# A helical minibinder against a Halomonas MarR family regulator

The starting design was a 72-residue minibinder that laid two helices against a MarR family transcriptional regulator from Halomonas.

Target sequence: MSHDLTSHQWELLAGVLQHGGVLAAPFGHLGVDSLLAGVLSDIDALEERGLIAVERSGDGDEPARLTLTEAGYAALGMA

Starting design: DKEILEIMRAIYRVFLEIGRAVKRALRRAGLSEEEIDRILYILMKIMREIMKEIYKELKRIFEEEEGEEENN

This is the structural model for those sequences.
């Protein structure tokens, strides 16, 4: 209900947890079943909701590292 | 608490594999992506509720270990 995560967004969020709560690029190995453009869109959606913090290093502003926030852990049931 | 986190990570790994297998089975059954997403959304909500209860129980268990004298 709250946050209304899609199945793909939930899979991405849980994937960050599987990597210890911090996940560095590249993200194609997360096990999400979507195109790269879909993964980037899901990252933006999770960031907008405050469930992950996204570091964008490099000149291209591409996501480089994803970190679960307190809200992200809570969304995964760990609150 | 590190042990609780590791247990939760292991359980989420299993749940994600189940979700992927369910998605593949539904695709083979001919469901549309919209129908699949709706079913997976329901599954996701159930899994999160299960994880909430497991997390709560793990915290209780580890607190019980610390206070074993108090639980005589």
């Amino acid at each position: 209900m709250s946050h209304d995560l899609t199945s793909h967004q939930w899979e991405l969020l849980a994937g960050v947890l599987q990597h210890g709560g911090v996940l560095a690029a590249p993200f194609g190995h997360l096990g999400v079943d979507s195109l790269l453009a879909g993964v980037l869109s899901d990252i933006d959606a999770l960031e907008e909701r405050g469930l992950i913090a996204v570091e964008r290093s490099g000149d291209g502003d591409e996501p480089a590292r994803l970190t679960l926030t307190e809200a992200g852990y809570a969304a995964l049931g760990m609150a | 608490d590190k042990e609780i986190l590791e247990i939760m990570r292991a359980i989420y790994r299993v749940f994600l594999e189940i979700g992927r297998a369910v998605k593949r089975a539904l695709r083979r059954a001919g469901l549309s992506e919209e129908e699949i997403d709706r079913i997976l959304y329901i599954l996701m909500k159930i899994m999160r509720e299960i994880m909430k209860e497991i997390y709560k129980e793990l915290k209780r268990i580890f607190e019980e270990e610390e206070g074993e004298e108090e639980n005589n």

On the binder's first helix, Y12 lay among target W10, A14, L17 and L76, while K23 and R27 formed salt bridges with target E11 and D33. The second helix ran past target S7, W10, G77 and M78. All structures and outcomes here are model predictions, and experiments might show otherwise. Residues belong to the binder unless marked as the target's.

## The surface around target W10 and L76

The first candidate combined L5M and R48L. L5 had grazed target L17, Y73 and M78, and R48 had rested on target W10. It ranked far better and became the working design. M5 settled against target Y73 and M78, and L48 against target L76. Closer hydrophobic packing probably helped, although neither replacement was tested alone.

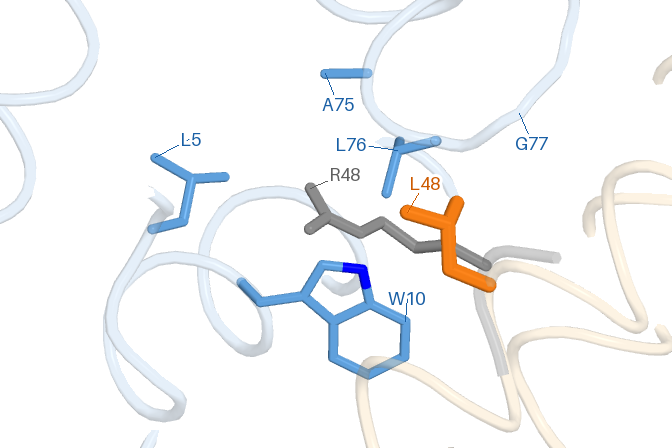
R48L near target W10, L76 and G77, with the old side chain gray, the new one orange and target residues blue. Only one of the repeated predictions is pictured each time, with dashes for its possible hydrogen bonds; the discussion ignores those that don't recur across predictions.

D37L and L48N altered a hydrogen-bond partner of target H8 and the leucine on target L76. The pair ranked far worse and was dropped. No reliable bound arrangement emerged, so a penalty for losing the bond or making position 48 polar remained conjecture.

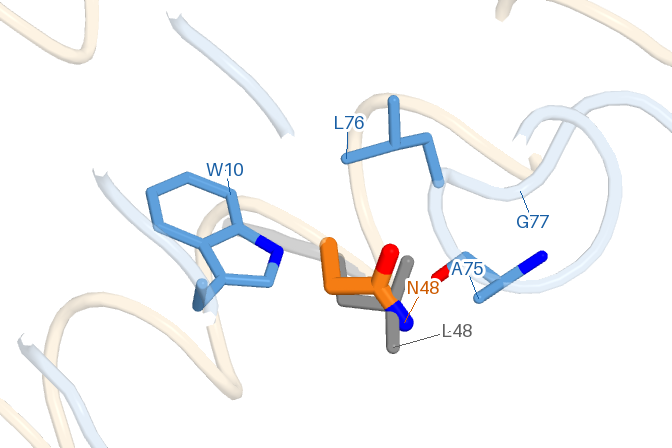
L48N laid onto the earlier design's pose, near target W10, A75, L76 and G77.

Y12V, R13N and D37Y came next. Besides its packing, Y12 had hydrogen-bonded to the backbone of target L76, while R13 touched target Q18 and D37 bonded to target H8. This candidate was far inferior by the score. It could not be placed with confidence either; removing the large aromatic ring was one plausible cause.

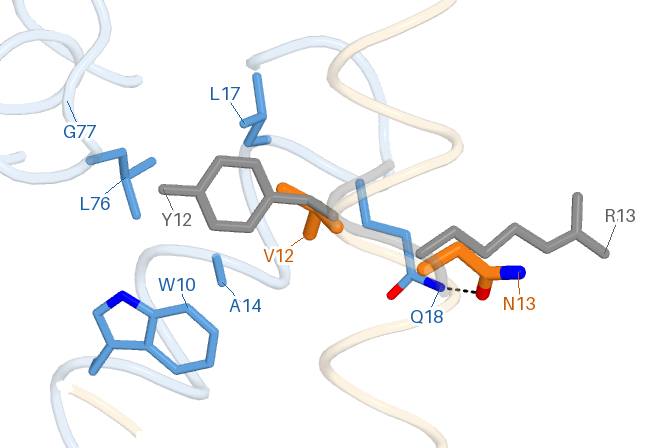
Y12V and R13N near target W10, A14, L17, Q18 and L76.

## The flanks at target E11 and Y73

A10E and R20Y replaced two residues that lacked persistent target contacts. The result ranked better, and both were carried forward. E10 still had no lasting partner, but Y20 hydrogen-bonded to the backbone of target L30, making it the likelier contributor.

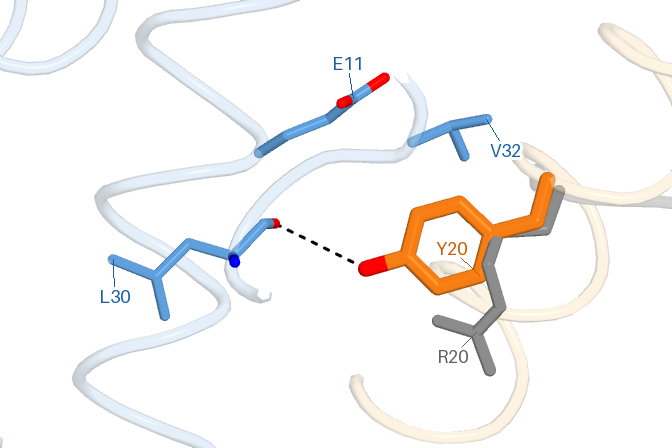
R20Y near target E11, L30 and V32.

M5E and L48V changed the methionine on target Y73 and M78 and the leucine on target L76. The candidate ranked far worse. E5 kept both neighbors and hydrogen-bonded to target Y73, but V48 met target W10 instead of L76, and D37 lost its bond to target H8. A charge in nonpolar surroundings and valine's shorter reach may both have been costly.

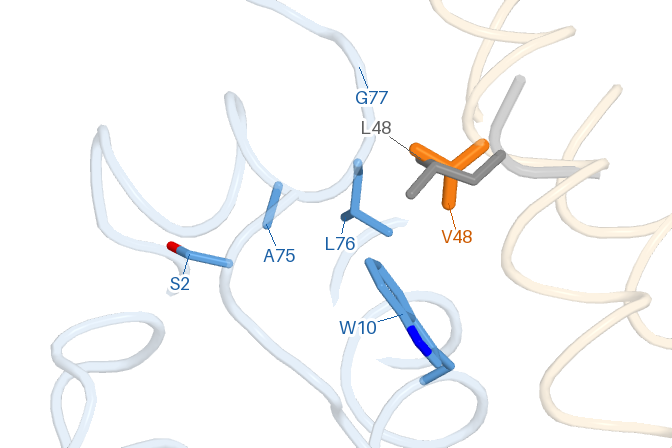
L48V near target W10, A75, L76 and G77.

G19Y was tried with I46A and M51A. Neither G19 nor I46 had engaged the target steadily, and M51 had only brushed target L76 and G77. Far superior by the score, this became the working design. Y19 lay against target S7, W10 and E11, hydrogen-bonding to the serine's backbone and to the glutamate. F15 and L16 gained contact with target W10, while target E11 lost L16 as a neighbor and gained a bond from Y20. The alanines made no new contacts, so the gain probably came from tyrosine filling space left by glycine, though that replacement was not isolated.

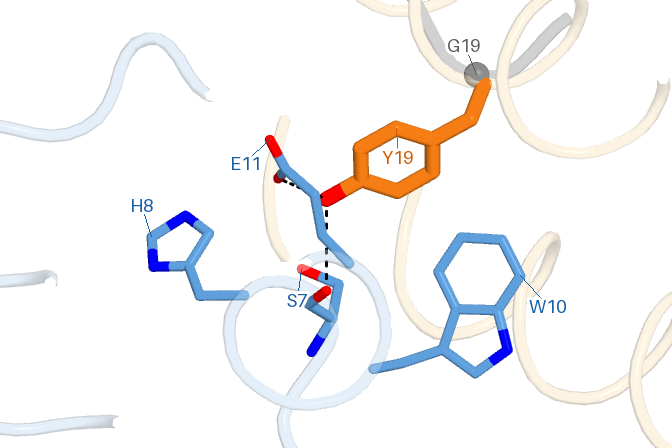
G19Y near target S7, H8, W10 and E11.

## Along the target helix from W10 to Q18

L16I and M44L exchanged hydrophobic residues that both touched target W10, with L16 also on target A14 and Q18. The candidate ranked worse. I16 kept the same partners, L44 added target S7 and Y41 reached target D4, while D37 lost its bond to target H8. These contacts did not clearly explain the decline.

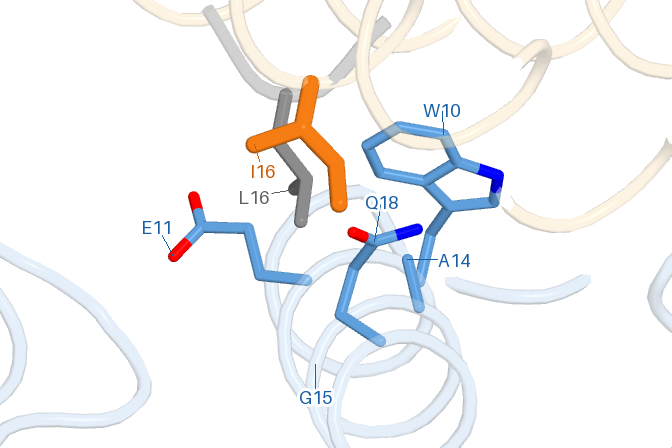
L16I near target W10, A14 and Q18.

Y12L and K23H replaced the tyrosine among target W10, A14, L17 and L76 and the lysine paired with target E11. By the score, the result was far inferior. L12 touched only target L17 and Q18, and H23 rested on target V32 with no salt bridge. M5 also left target Y73 and M78 for target L17. Leucine lacks tyrosine's reach and hydroxyl, which may have loosened the hold on the target's C-terminal end.

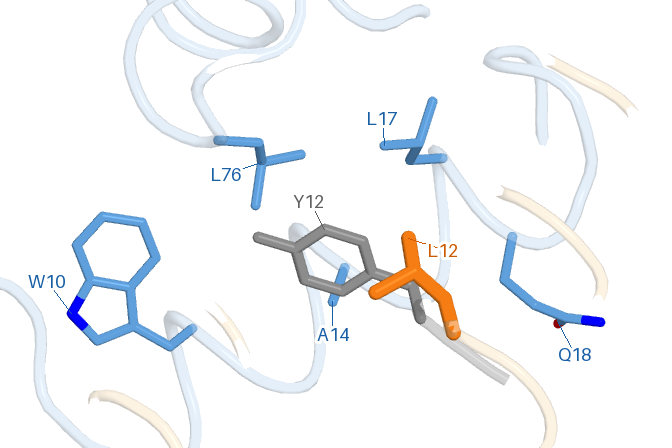
Y12L near target W10, A14, L17, Q18 and L76.

Another candidate carried R9Y, L16I and K23Y. R9 had contacted target L17 and Q18, L16 had covered target W10, A14 and Q18, and K23 had paired with target E11. It ranked worse than the working design. Y9 kept only target L17, losing a backbone hydrogen bond with target Q18; I16 lost target W10; and Y23 merely skimmed target V32. Any of these losses could have contributed.

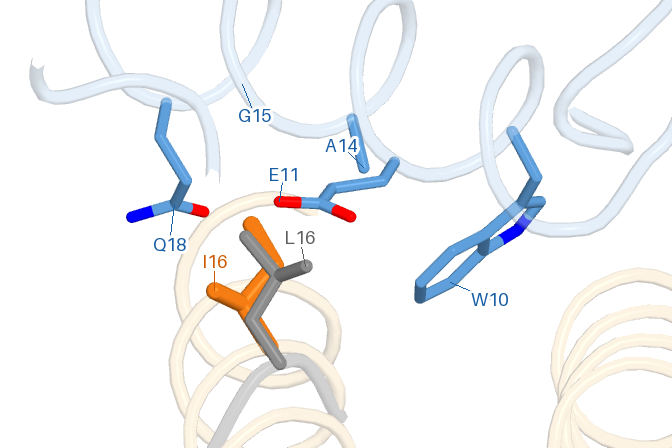
L16I beside target W10, E11, A14 and Q18.

M5K, Y20R and A51F involved the methionine on target Y73 and M78, a tyrosine bonded to target E11, and an alanine just reaching target L76 and G77. Together they ranked far worse. K5 retained its neighbors, R20 formed a salt bridge with target E11, and F51 made only glancing contacts. However, F15 left target W10, and Y19 lost its packing on target S7 and its bond to target E11. Disturbed aromatic packing, or another charge at position 5, may have outweighed the new salt bridge.

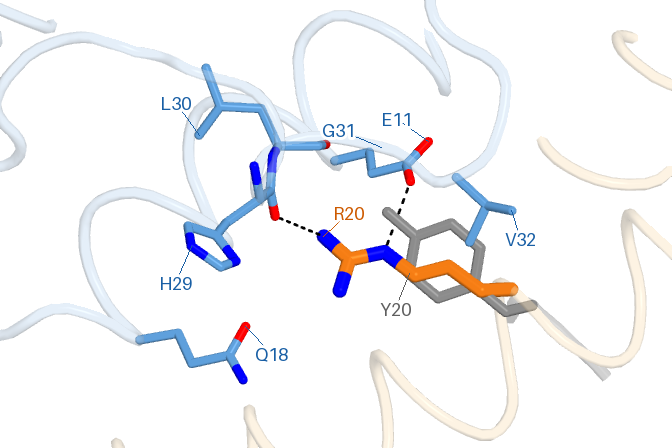
Y20R near target E11, L30 and V32.

L16D and K23Y again changed the leucine on target W10, A14 and Q18 and the lysine paired with target E11. This combination proved far inferior by the score. D16 brought a negative charge close to target E11, which lost its hydrogen bonds from Y19 and Y20, and Y23 found no stable partner. Repulsion, compounded by removal of the positive lysine, was a likely cause.

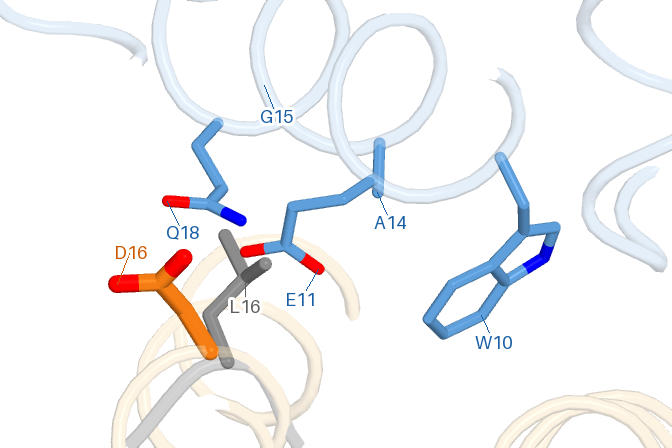
L16D near target W10, E11, A14 and Q18.

## The target's C-terminal end and neighboring surfaces

K52R and Y55F changed the residues lying on target G77 and on target M78 and A79, respectively. The ranking was essentially unchanged, and neither was adopted. Both new side chains kept those contacts, suggesting that the hydroxyl of Y55 mattered little.

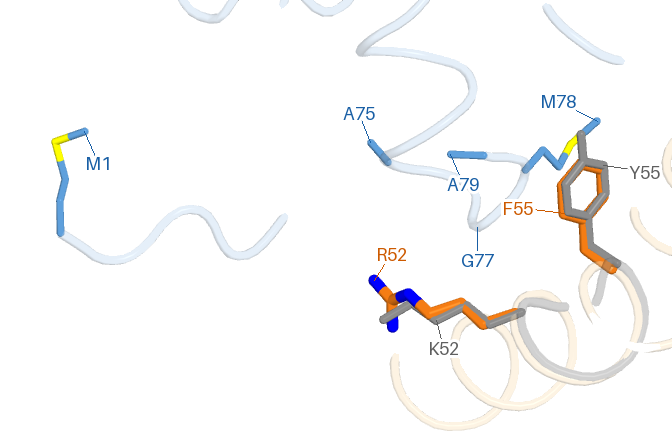
Y55F and K52R near target G77, M78 and A79.

L48M and Y55I replaced the leucine on target L76 and the ring on target M78 and A79. The pair ranked worse. M48 lay on target W10 instead, and I55 lost target A79. Reduced coverage of the target's C-terminal end possibly explained the result.

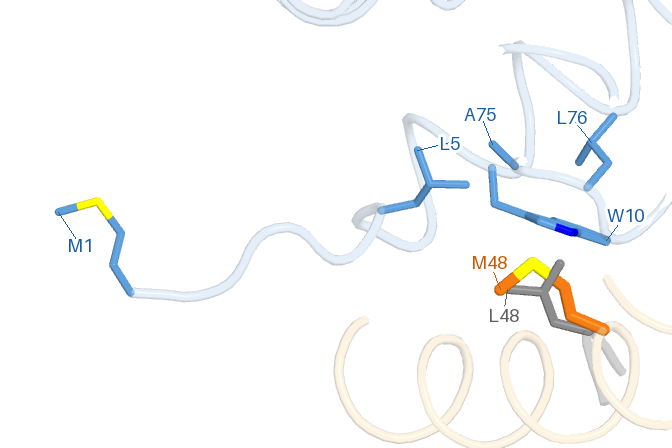
L48M near target W10, A75 and L76.

R13T and L48A shortened an arginine that now only grazed target Q18 and the leucine on target L76. The score marked this candidate as inferior. T13 remained marginal and A48 scarcely reached target L76, pointing to lost leucine packing as the likelier cause.

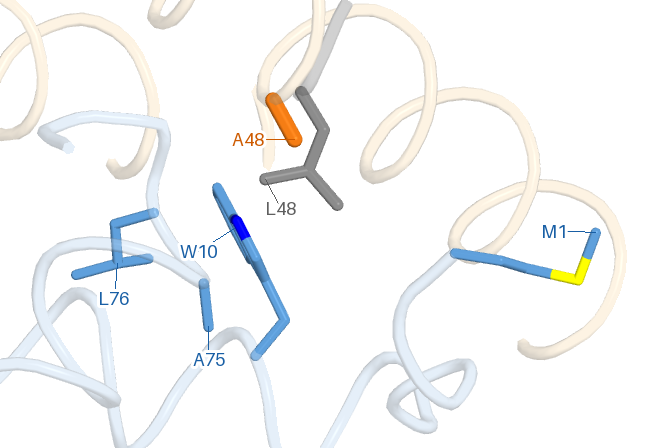
L48A near target W10, A75 and L76.

Of the residues changed by I11V, K52R and E69D, only K52 had a steady partner, target G77. The candidate ranked about level with the working design, which was retained. R52 preserved that contact, V11 and D69 gained none, and D37 added packing against target H8, consistent with conservative changes at the periphery.

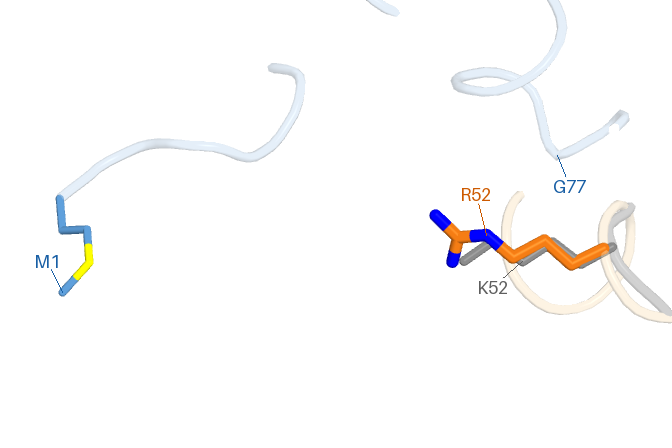
K52R near target M1 and G77.

Y12S and R27L replaced the tyrosine spanning target W10, A14, L17 and L76 and the arginine paired with target D33. The result ranked worse. S12 hydrogen-bonded to target Q18 but lost the ring's contacts, L27 had no lasting partner, and K23 parted from target E11. Both the lost packing and the lost salt bridges probably counted.

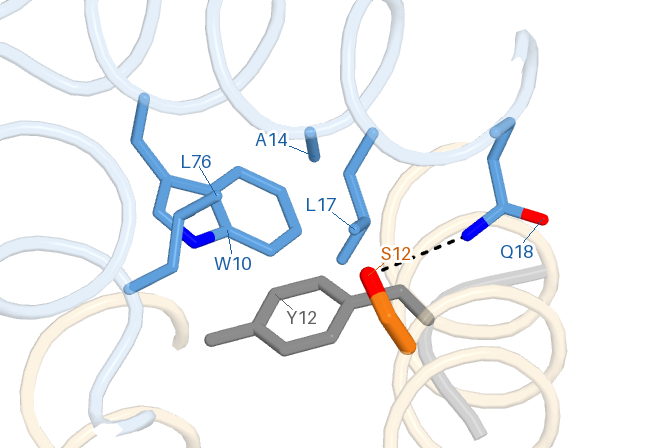
Y12S near target W10, A14, L17, Q18 and L76.

## The whole interface

The best design overall was the sixth candidate, carrying L5M, A10E, G19Y, R20Y, I46A, R48L and M51A. It ranked far better than the start, and its interface was predicted with confidence.

Final design: DKEIMEIMREIYRVFLEIYYAVKRALRRAGLSEEEIDRILYILMKAMLEIAKEIYKELKRIFEEEEGEEENN

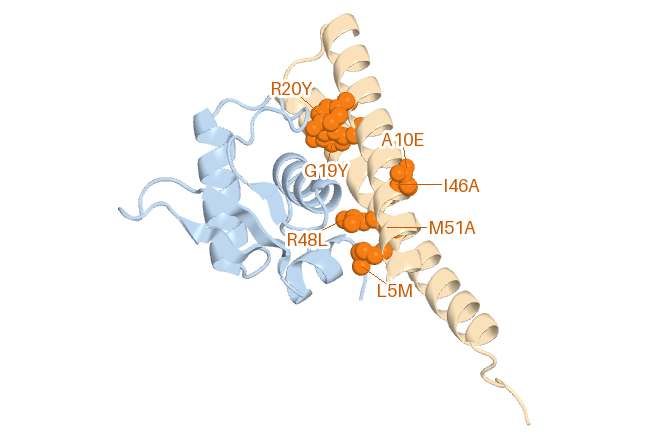
The final complex, with the target pale blue, the binder pale orange and side chains that differ from the start as orange spheres.

The predictions favored surrounding target W10 with aromatic and hydrophobic side chains: Y12, F15, L16, Y19, M44 and M47. Tyrosine suited positions 12 and 19, where it both packed and hydrogen-bonded to the target backbone. The acidic flank was matched by Y19, Y20 and K23 at target E11 and by R27 at target D33, while R9 engaged target Q18 and D37 bonded to target H8. At the target's C-terminal end, the predictions favored methionine at 5, leucine at 48 and an aromatic ring, tyrosine or phenylalanine, at 55.

Since replacements always came in groups, each preference remained an inference. With that limit, the predictions argued against charge at 5, smaller residues at 12, aspartate or isoleucine at 16, giving up the lysine at 23, and side chains at 48 that lost close contact with target L76.